The target is a bacterial BrnT family toxin.

Target sequence: MATWDEAKRRRNIKDHGLDFAGCEAIWDNFTITREDIRHAYGEKRLVTFGILEGDAVVMVHTERRAGPHIISLRKAEKHEARYYFKVAKDYFK

Starting antibody Fv, numbered sequentially along each chain: VH: QVQLVQSGAEVKKPGASVKVSCKASGYLSLYAFINWVRQATGQGLEWMGWMVFGFRAKGYAQKFQGRVTMTRNTSISTAYMELSSLRSEDTAVYYCARDTELDGDPYSYAMEVWGQGTTVTVSS VL: QSVLTQPPSVSAAPGQKVTISCSGSSSNIGARYVYWYQQLPGTAPKLLIYSNNKRPSGIPDRFSGSKSGTSATLGITGLQTGDEADYYCGTNDSSLKLHTVFGGGTKLTVL

Computed backbone of the complex, before any changes:
């Protein structure tokens, strides 16, 4: 079950036009998750590339006992989308 | 070897919209990246945006944000570009182009396969 | 106004060589791959060089690409009258969300 900071959820809607609510649907499709080494202090941060409602998205989150804790969610830039789709194409061939 | 075949020339009045089609002959992956590029008479190339053929993922050049819409119909292997609120300076040849598949580098954005172009003339 | 600067025209005799320059910045050519396109009169652009210096299949080796710093160069040797065309450099610009940018084009005349 995904969790988040409510102030960060509101900020993300304002900044990126995407709501954390419903973000768990990203795992209904192929995902690529890697560690975000830019934030080594405290909890380990993860970056997940995936699909939400047909759009390529990038989600930053941490893993907690109850499930992922969401920090940010935005649409992928072209290079990120190209990375995701090239990996997905190779995986499913 | 995919070929991109575009719809025919259009003549439009200012304020109208135009929708150009780009049909693939041969195989076009749902993961293919399709670009739209235009060229006014005697001028250079101007990139308009990108889309992924089988998905909603897309991005528009800032100049065209709000006026351009890129869509597709995967069942007939066709991509579309629609430009609204046309002005005389939108008179150009419009091209569709697929990103290269010649290497696996996600930062390699060269446009490998080009449609033949669609002339759009905007005049009163 | 193009982000990348190319000379408007170059010319040389058949059999000679020419170079076409493309000048950019650290946010584009300095950090990203350069591509070259040939546009024969009345036709769509054709990919000539990708990833700075690689040729797609079917492009003869008398076409070459290189880059140094924030500039790139297309070299053409053994010029033929059929090489008369417009040539465009292209790349991606970090300050423009890696969107594609083109040079203004160079008209090659083979005298």
């Amino acid at each position: 079950m995904a969790t988040w900071d409510e102030a960060k959820r509101r900020r993300n809607i304002k900044d990126h036009g995407l709501d954390f609510a419903g973000c768990e649907a990203i795992w209904d499709n192929f995902t690529i998750t890697r560690e975000d080494i830019r934030h080594a202090y405290g909890e380990k941060r993860l970056v997940t590339f995936g699909i939400l409602e047909g759009d390529a998205v990038v989600m930053v989150h941490t893993e907690r006992r109850a499930g992922p804790h969401i920090i940010s969610l935005r649409k992928a830039e072209k290079h990120e989308a190209r990375y995701y789709f090239k990996v997905a194409k190779d995986y499913f061939k | 070897q995919v070929q991109l075949v575009q719809s025919g020339a259009e003549v439009k009045k200012p304020g109208a919209s135009v929708k150009v089609s780009c049909k693939a002959s041969g195989y076009l992956s749902l993961y293919a990246f399709i670009n739209w590029v235009r060229q006014a008479t005697g001028q250079g190339l101007e990139w308009m945006g990108w889309m992924v053929f089988g998905f909603r993922a897309k991005g528009y050049a800032q100049k065209f944000q709000g006026r351009v819409t890129m869509t597709r119909n995967t069942s007939i292997s066709t991509a579309y570009m629609e430009l609204s609120s046309l002005r005389s300076e939108d008179t150009a040849v419009y091209y569709c182009a697929r990103d290269t598949e010649l290497d696996g580098d996600p930062y390699s954005y060269a446009m490998e396969v080009w449609g033949q172009g669609t002339t759009v003339t905007v005049s009163s | 106004q193009s982000v990348l600067t190319q000379p408007p025209s170059v010319s040389a005799a058949p059999g000679q060589k020419v170079t076409i320059s493309c000048s950019g910045s650290s946010s584009n050519i300095g950090a990203r791959y350069v591509y070259w396109y040939q546009q024969l009169p009345g036709t769509a652009p054709k990919l000539l060089i990708y990833s700075n210096n690689k040729r797609p299949s079917g492009i003869p080796d008398r076409f070459s690409g290189s880059k140094s710093g924030t500039s790139a160069t297309l070299g053409i040797t053994g010029l033929q009258t059929g090489d008369e065309a417009d040539y465009y450099c292209g790349t991606n610009d970090s300050s423009l969300k890696l969107h594609t940018v083109f040079g203004g084009g160079t008209k090659l005349t083979v005298l």

All structures and binding effects described here are computational predictions, and none has been measured experimentally.

## Candidate 1

VH p.Ala57Asn + p.Asp105Tyr + p.Pro106Trp, applied to the starting Fv, yields a binder predicted to be about equivalent, so the start remains the incumbent. In CDR-H2, VH Asn57 exchanges contacts with target Gly54 and Phe85 for hydrogen bonds to Asp55 and Ala56. In CDR-H3, VH Trp106 reaches target Lys86, while VH Tyr105 stays peripheral. VH Trp50 and Tyr107 lose some packing, so gains and losses may cancel.

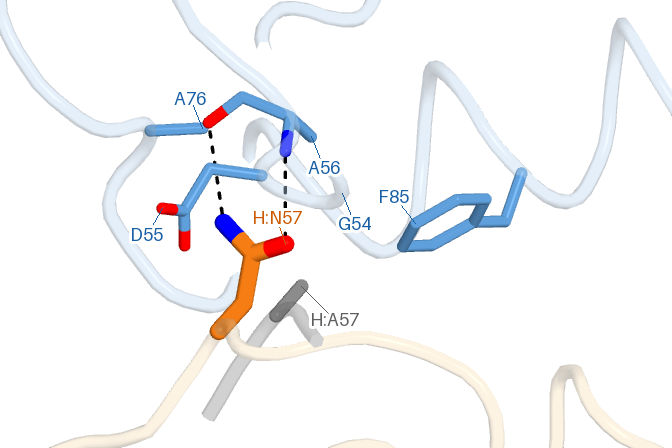
VH p.Ala57Asn, with the old side chain gray, the new one orange, and target residues including Gly54, Asp55, Ala56 and Phe85 blue. These views use one predicted model apiece and draw its polar contacts as dashes; some don't hold up in repeat predictions, and the text doesn't count them.

## Candidate 2

The takeaway for VH p.Phe55Val is that predicted binding deteriorates sharply. VH Phe55 of CDR-H2 rests against target Ile51 and Phe85, and the variant cannot be placed reliably. Valine is also hydrophobic, but probably too short to span this patch between strand and helix.

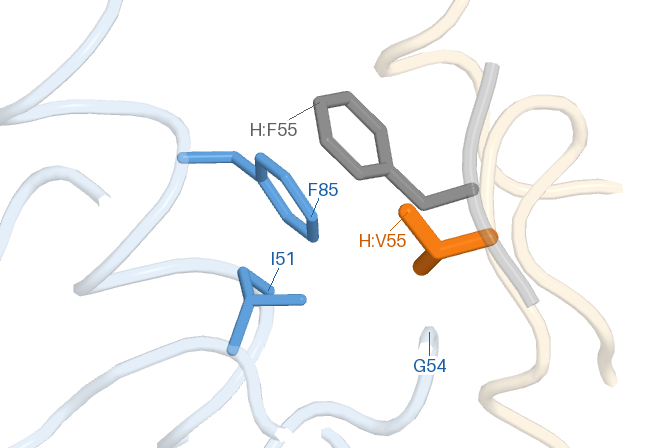
VH p.Phe55Val beside target Ile51, Gly54 and Phe85.

## Candidate 3

Were the binder to take on VH p.Tyr109Arg, the expected result would be a large loss of binding. VH Tyr109 of CDR-H3 lies against target Lys78, His79 and Arg82 and hydrogen-bonds to the His79 backbone. No dependable complex emerges with arginine, plausibly because it replaces an aromatic ring with positive charge on an already basic surface.

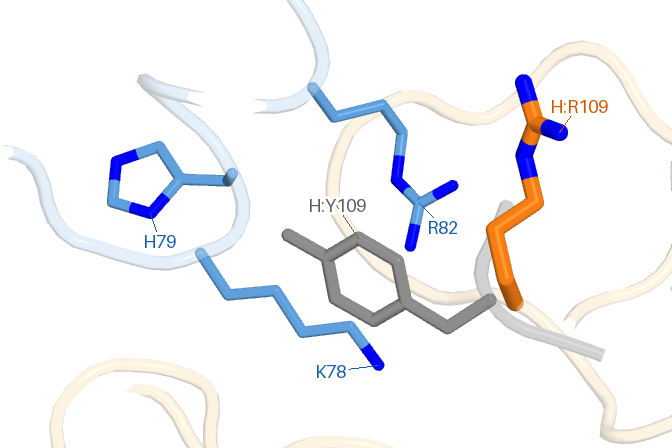
VH p.Tyr109Arg with target Lys78, His79 and Arg82.

## Candidate 4

VH p.Phe33Tyr + p.Pro106Gln + p.Ser108Glu yields a much looser predicted binder. In the incumbent, VH Phe33 of CDR-H1 nestles among target Lys78, Ala81, Arg82 and Phe85, while VH Pro106 and the VH Ser108 backbone engage target Arg82. An added hydroxyl may fit poorly in so enclosed a site, but the new geometry is uncertain and no mutation is isolated.

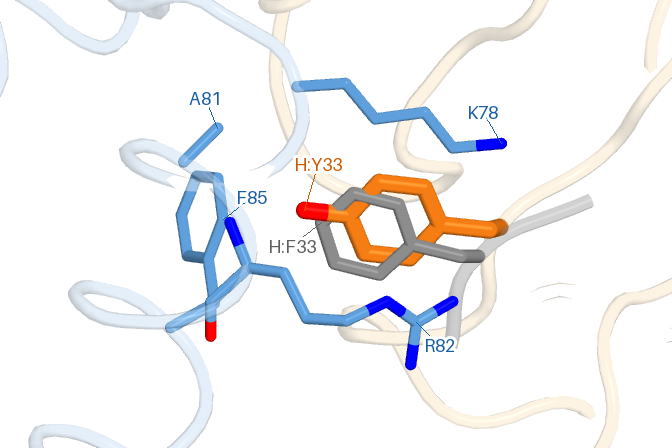
VH p.Phe33Tyr among target Lys78, Ala81, Arg82 and Phe85.

## Candidate 5

For VH p.Tyr107Arg, the takeaway is that computed binding deteriorates. VH Tyr107 of CDR-H3 leans on target His79, whereas the arginine variant finds no well-defined placement. Repulsion from the basic target helix is a possible cause.

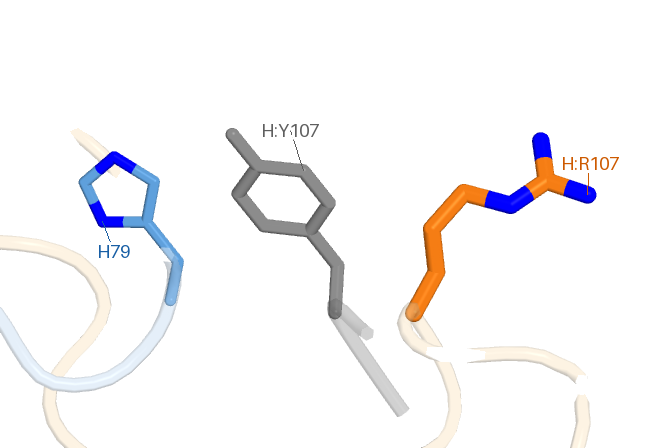
VH p.Tyr107Arg next to target His79.

## Candidate 6

Were the binder to adopt VH p.Tyr107Asp, there would be essentially no predicted change in binding, and the incumbent stands. Aspartate gives up target His79, and some packing elsewhere on target Glu53 and Arg82 lapses. The ring thus seems dispensable, suggesting that arginine's penalty comes from its own charge or shape.

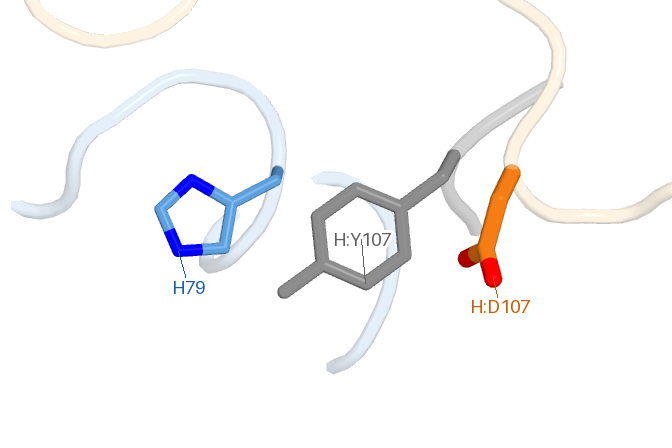
VH p.Tyr107Asp next to target His79.

## Candidate 7

VL p.Lys97Tyr, applied to the incumbent, yields a far looser binder in the prediction. VL Lys97 of CDR-L3 lies against target Glu77, and tyrosine leaves the complex poorly defined. Although no salt bridge is modelled, a flexible cation probably suits this acidic loop residue better than a neutral ring does.

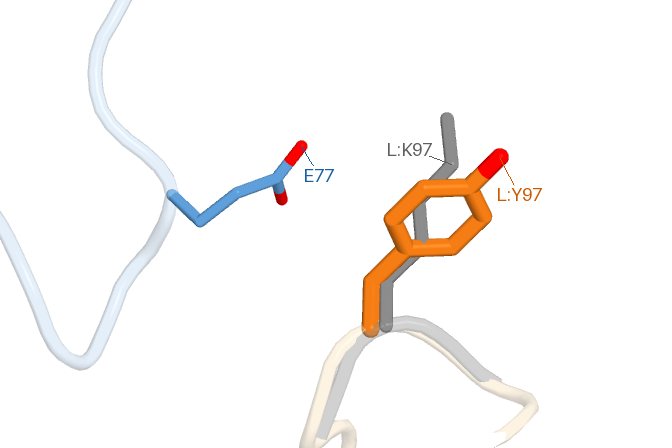
VL p.Lys97Tyr near target Glu77, with the variant laid onto the incumbent's pose.

## Candidate 8

The takeaway for VH p.Tyr31Pro + p.Phe55Ile + p.Pro106Leu + p.Tyr107Trp is that modelled binding deteriorates severely. The original residues cover target Phe85 and Lys89 from CDR-H1, Ile51 and Phe85 from CDR-H2, and His79, Arg82 and Tyr83 from CDR-H3. Stripping aromatic rings from around target Phe85 may matter, but without a trustworthy structure or separate variants the cause stays open.

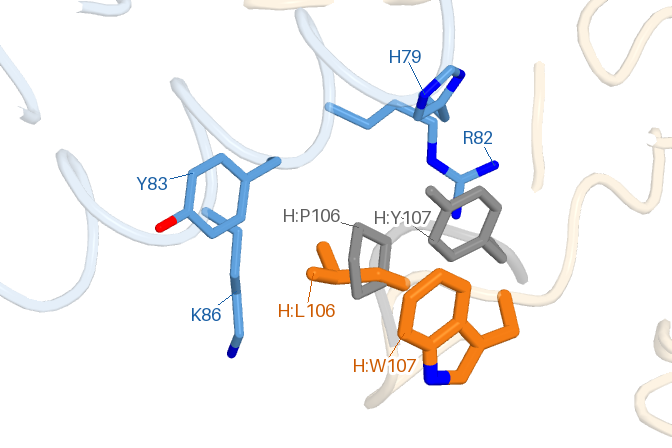
VH p.Pro106Leu + p.Tyr107Trp with target His79, Arg82, Tyr83 and Lys86.

## Candidate 9

With VH p.Asp99Gln, the predicted result would be a large loss of binding. VH Asp99 of CDR-H3 forms salt bridges with target Lys78 and Arg82, and the variant has no convincing binding mode. Glutamine can hydrogen-bond but cannot offset those charges, which likely explains the loss.

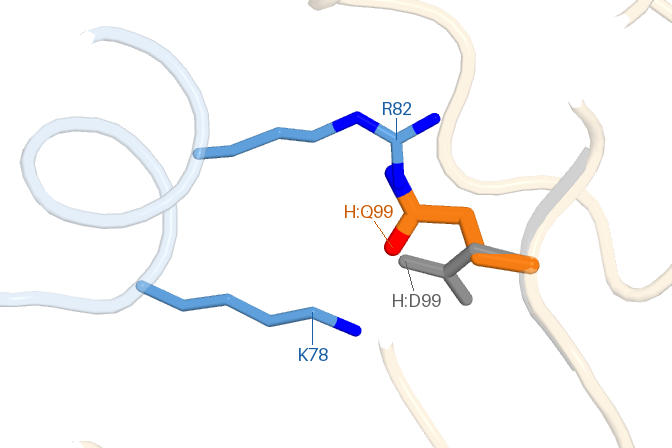
VH p.Asp99Gln near target Lys78 and Arg82, with the variant laid onto the incumbent's pose.

## Candidate 10

VH p.Asn35Tyr + p.Asp105Glu + p.Tyr107Leu yields a binder computed to be much looser. Beforehand, VH Asn35 of CDR-H1 hydrogen-bonds to target Lys78, VH Asp105 only grazes the helix, and VH Tyr107 meets target His79. The new contacts cannot be assigned. A bulky VH Tyr35 could crowd target Lys78, though its effect is not isolated.

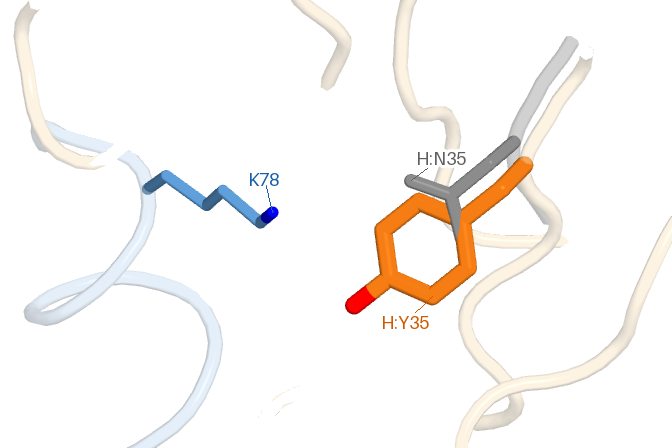
VH p.Asn35Tyr beside target Lys78.

## Candidate 11

The takeaway for VH p.Ala57Thr is that predicted binding improves, making this the incumbent. Alanine touches target Phe85 and pairs with target Gly54 through the backbone. Threonine keeps the Phe85 contact, packs against target Ala56, and hydrogen-bonds instead to target Asp55 and the Ala56 backbone. Its hydroxyl and methyl groups appear to suit this partly polar site, despite lost hydrogen bonds from VH Asn35 and Tyr109.

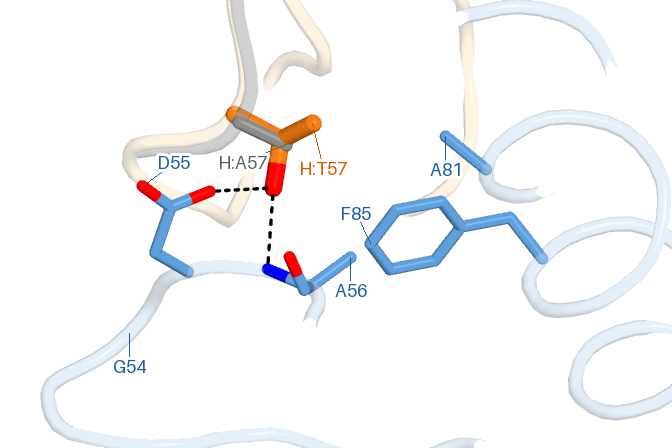
VH p.Ala57Thr with target Gly54, Asp55, Ala56 and Phe85.

## Candidate 12

Were the binder to take on VH p.Gly104Asp, the expected result would be improved binding, and the mutation is carried forward. VH Gly104 of CDR-H3 scarcely reaches target Lys86, whereas aspartate packs against it and forms a salt bridge. With other contacts unchanged, this charge pairing is the likely source of the gain.

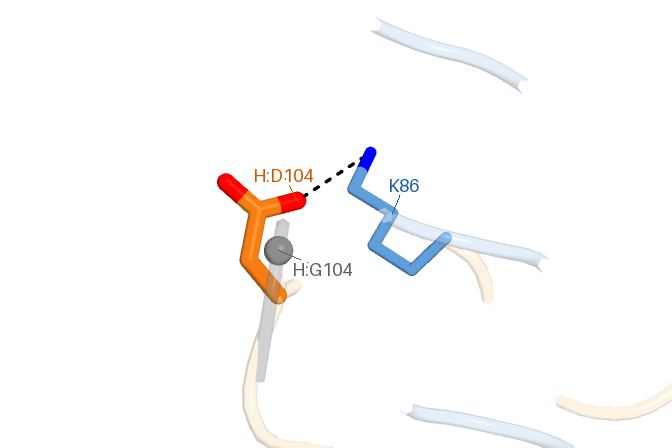
VH p.Gly104Asp beside target Lys86.

## Candidate 13

VH p.Arg56Pro, applied to this incumbent, yields a far looser predicted binder. VH Arg56 of CDR-H2 hydrogen-bonds to the backbones of target Glu53 and Gly54, while proline merely touches Gly54. Its constrained ring and missing amide hydrogen probably disrupt backbone pairing. Although hydrogen bonds appear elsewhere, VH Phe55 loses target Ile51 and VH Glu101 loses its salt bridge to target Lys89.

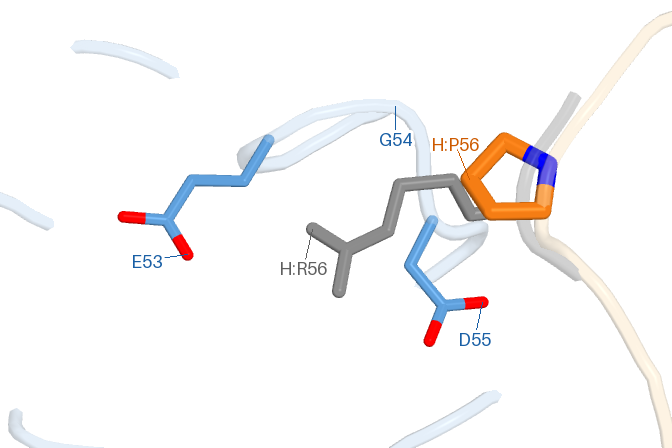
VH p.Arg56Pro with target Glu53, Gly54 and Asp55.

## Candidate 14

For VH p.Ser29Asp + p.Pro106Tyr + p.Ser108Gln, the takeaway is that computed binding improves, and all three enter the incumbent. VH Asp29 of CDR-H1 turns a marginal contact with target Lys89 into a salt bridge. VH Tyr106 extends proline's packing to target Lys86, and VH Gln108 retains the backbone bond to target Arg82. Together these seem to outweigh losses that include the bridge from VH Asp99 to target Lys78.

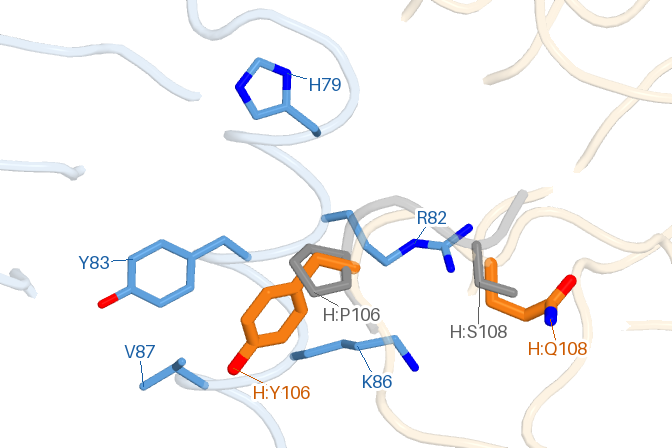
VH p.Pro106Tyr + p.Ser108Gln with target His79, Arg82, Tyr83 and Lys86.

## Candidate 15

Were the binder to adopt VH p.Thr100Ile + VH p.Tyr106Pro + VH p.Gln108Ser + VL p.Leu98Gly, predicted binding would improve, so this becomes the incumbent. VH Ile100 bonds through its backbone to target Arg82, where threonine has no lasting contact. The restored VH Pro106 meets target His79 instead of Lys86, and VH Ser108 keeps its backbone bond.

VL Gly98 surrenders leucine's contacts with target Lys78 and His79, while VH Phe33 and Asn35 regain Lys78. The loops may settle better around the helix, but no single mutation can take the credit.

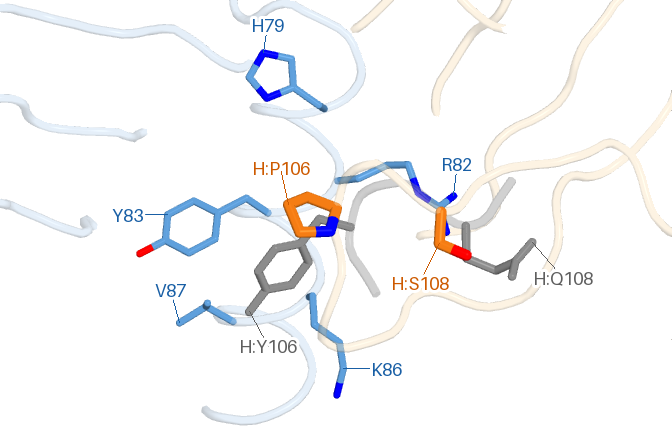
VH p.Tyr106Pro + p.Gln108Ser with target His79, Arg82, Tyr83 and Lys86.

## Candidate 16

VH p.Phe33Ile + p.Arg56Pro + p.Thr57Ser yields a binder expected to be much looser. VH Ile33 retains only target Arg82 from the ring's broad footprint, and VH Pro56 again forfeits the bonds to target Glu53 and Gly54. VH Ser57 keeps threonine's hydrogen bonds but, lacking the methyl group, loses packing against target Ala56 and Phe85. Each may contribute.

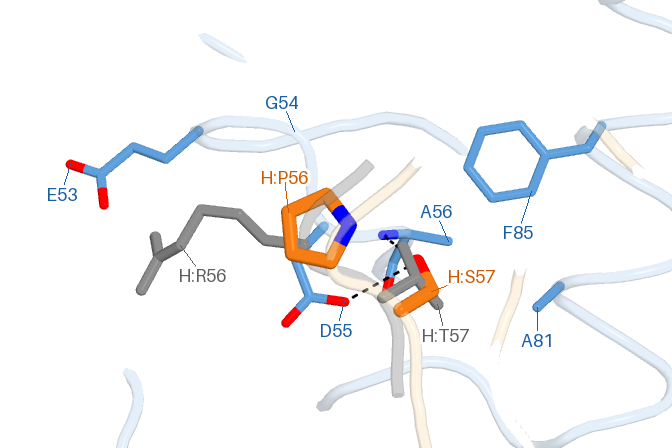
VH p.Arg56Pro + p.Thr57Ser with target Glu53, Gly54, Asp55, Ala56 and Phe85.

## Candidate 17

The takeaway for VH p.Arg56Lys is that modelled binding holds about steady, leaving the incumbent in place. Lysine loses the hydrogen bond to target Glu53 but preserves backbone pairing with Gly54. Set beside proline, this suggests that the main chain matters most here. The bridge from VH Asp104 to target Lys86 also lapses, without evident cost.

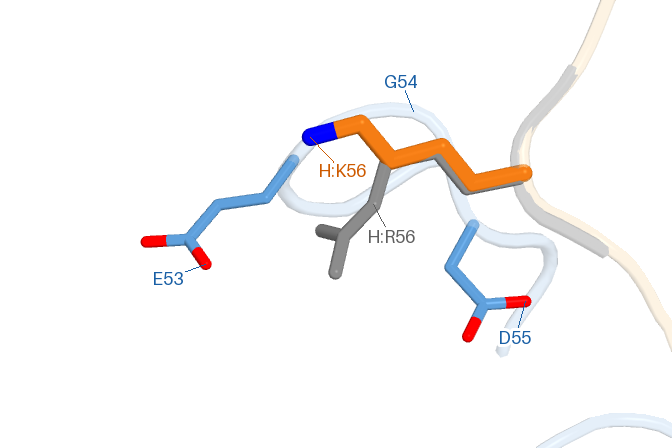
VH p.Arg56Lys with target Glu53, Gly54 and Asp55.

## Candidate 18

With VH p.Leu102Phe + VH p.Ser108Trp + VL p.Lys97Trp, the predicted result would be a large loss of binding. VH Leu102 of CDR-H3 fits against target Arg82, Phe85 and Lys86, whereas phenylalanine makes no persistent contact. VH Trp108 keeps the backbone bond to target Arg82, but VL Trp97 only brushes target Glu77, and VH Asp104 loses its salt bridge. The larger rings may collectively fit poorly.

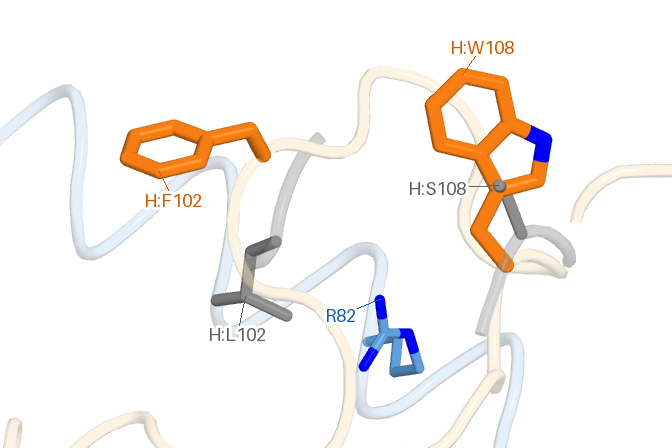
VH p.Leu102Phe + p.Ser108Trp near target Arg82, with the incumbent laid onto the variant's pose.

## The final design

Candidate 15 is the best overall and is predicted to bind far better than the start. It carries VH p.Ser29Asp + p.Ala57Thr + p.Thr100Ile + p.Gly104Asp together with VL p.Leu98Gly.

Final sequence: VH: QVQLVQSGAEVKKPGASVKVSCKASGYLDLYAFINWVRQATGQGLEWMGWMVFGFRTKGYAQKFQGRVTMTRNTSISTAYMELSSLRSEDTAVYYCARDIELDDDPYSYAMEVWGQGTTVTVSS VL: QSVLTQPPSVSAAPGQKVTISCSGSSSNIGARYVYWYQQLPGTAPKLLIYSNNKRPSGIPDRFSGSKSGTSATLGITGLQTGDEADYYCGTNDSSLKGHTVFGGGTKLTVL

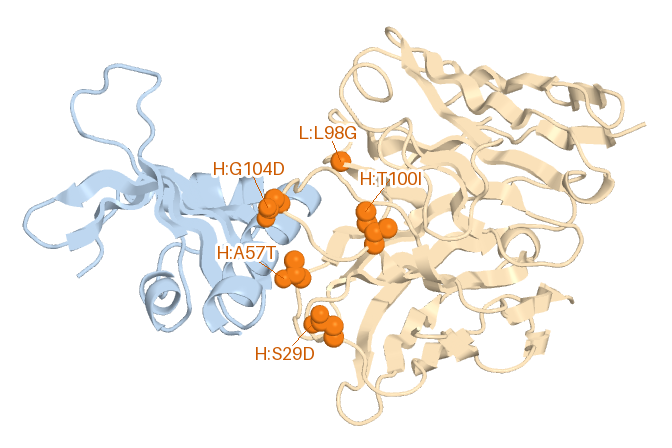
The final complex, with the target pale blue, the binder pale orange, and side chains that differ from the start as orange spheres.

## What the target asks of a binder

The predictions favor acidic side chains along the target's basic helix: VH Asp99 facing Lys78, VH Asp104 facing Lys86 despite nearby target Asp90, and VH Asp29 and Glu101 facing Lys89. They also favor a hydrophobic enclosure of target Phe85 by aromatic VH Tyr31, Phe33 and Phe55 and aliphatic VH Val52 and Leu102, edged by VH Thr57, which both packs and hydrogen-bonds. Backbone bonds hold target Gly54 and Arg82, with arginine or lysine acceptable at VH position 56.

They disfavor proline at that position, arginine at VH 107 or 109, a small side chain at VH 55, loss of the acid at VH 99, and an aromatic ring in place of VL Lys97.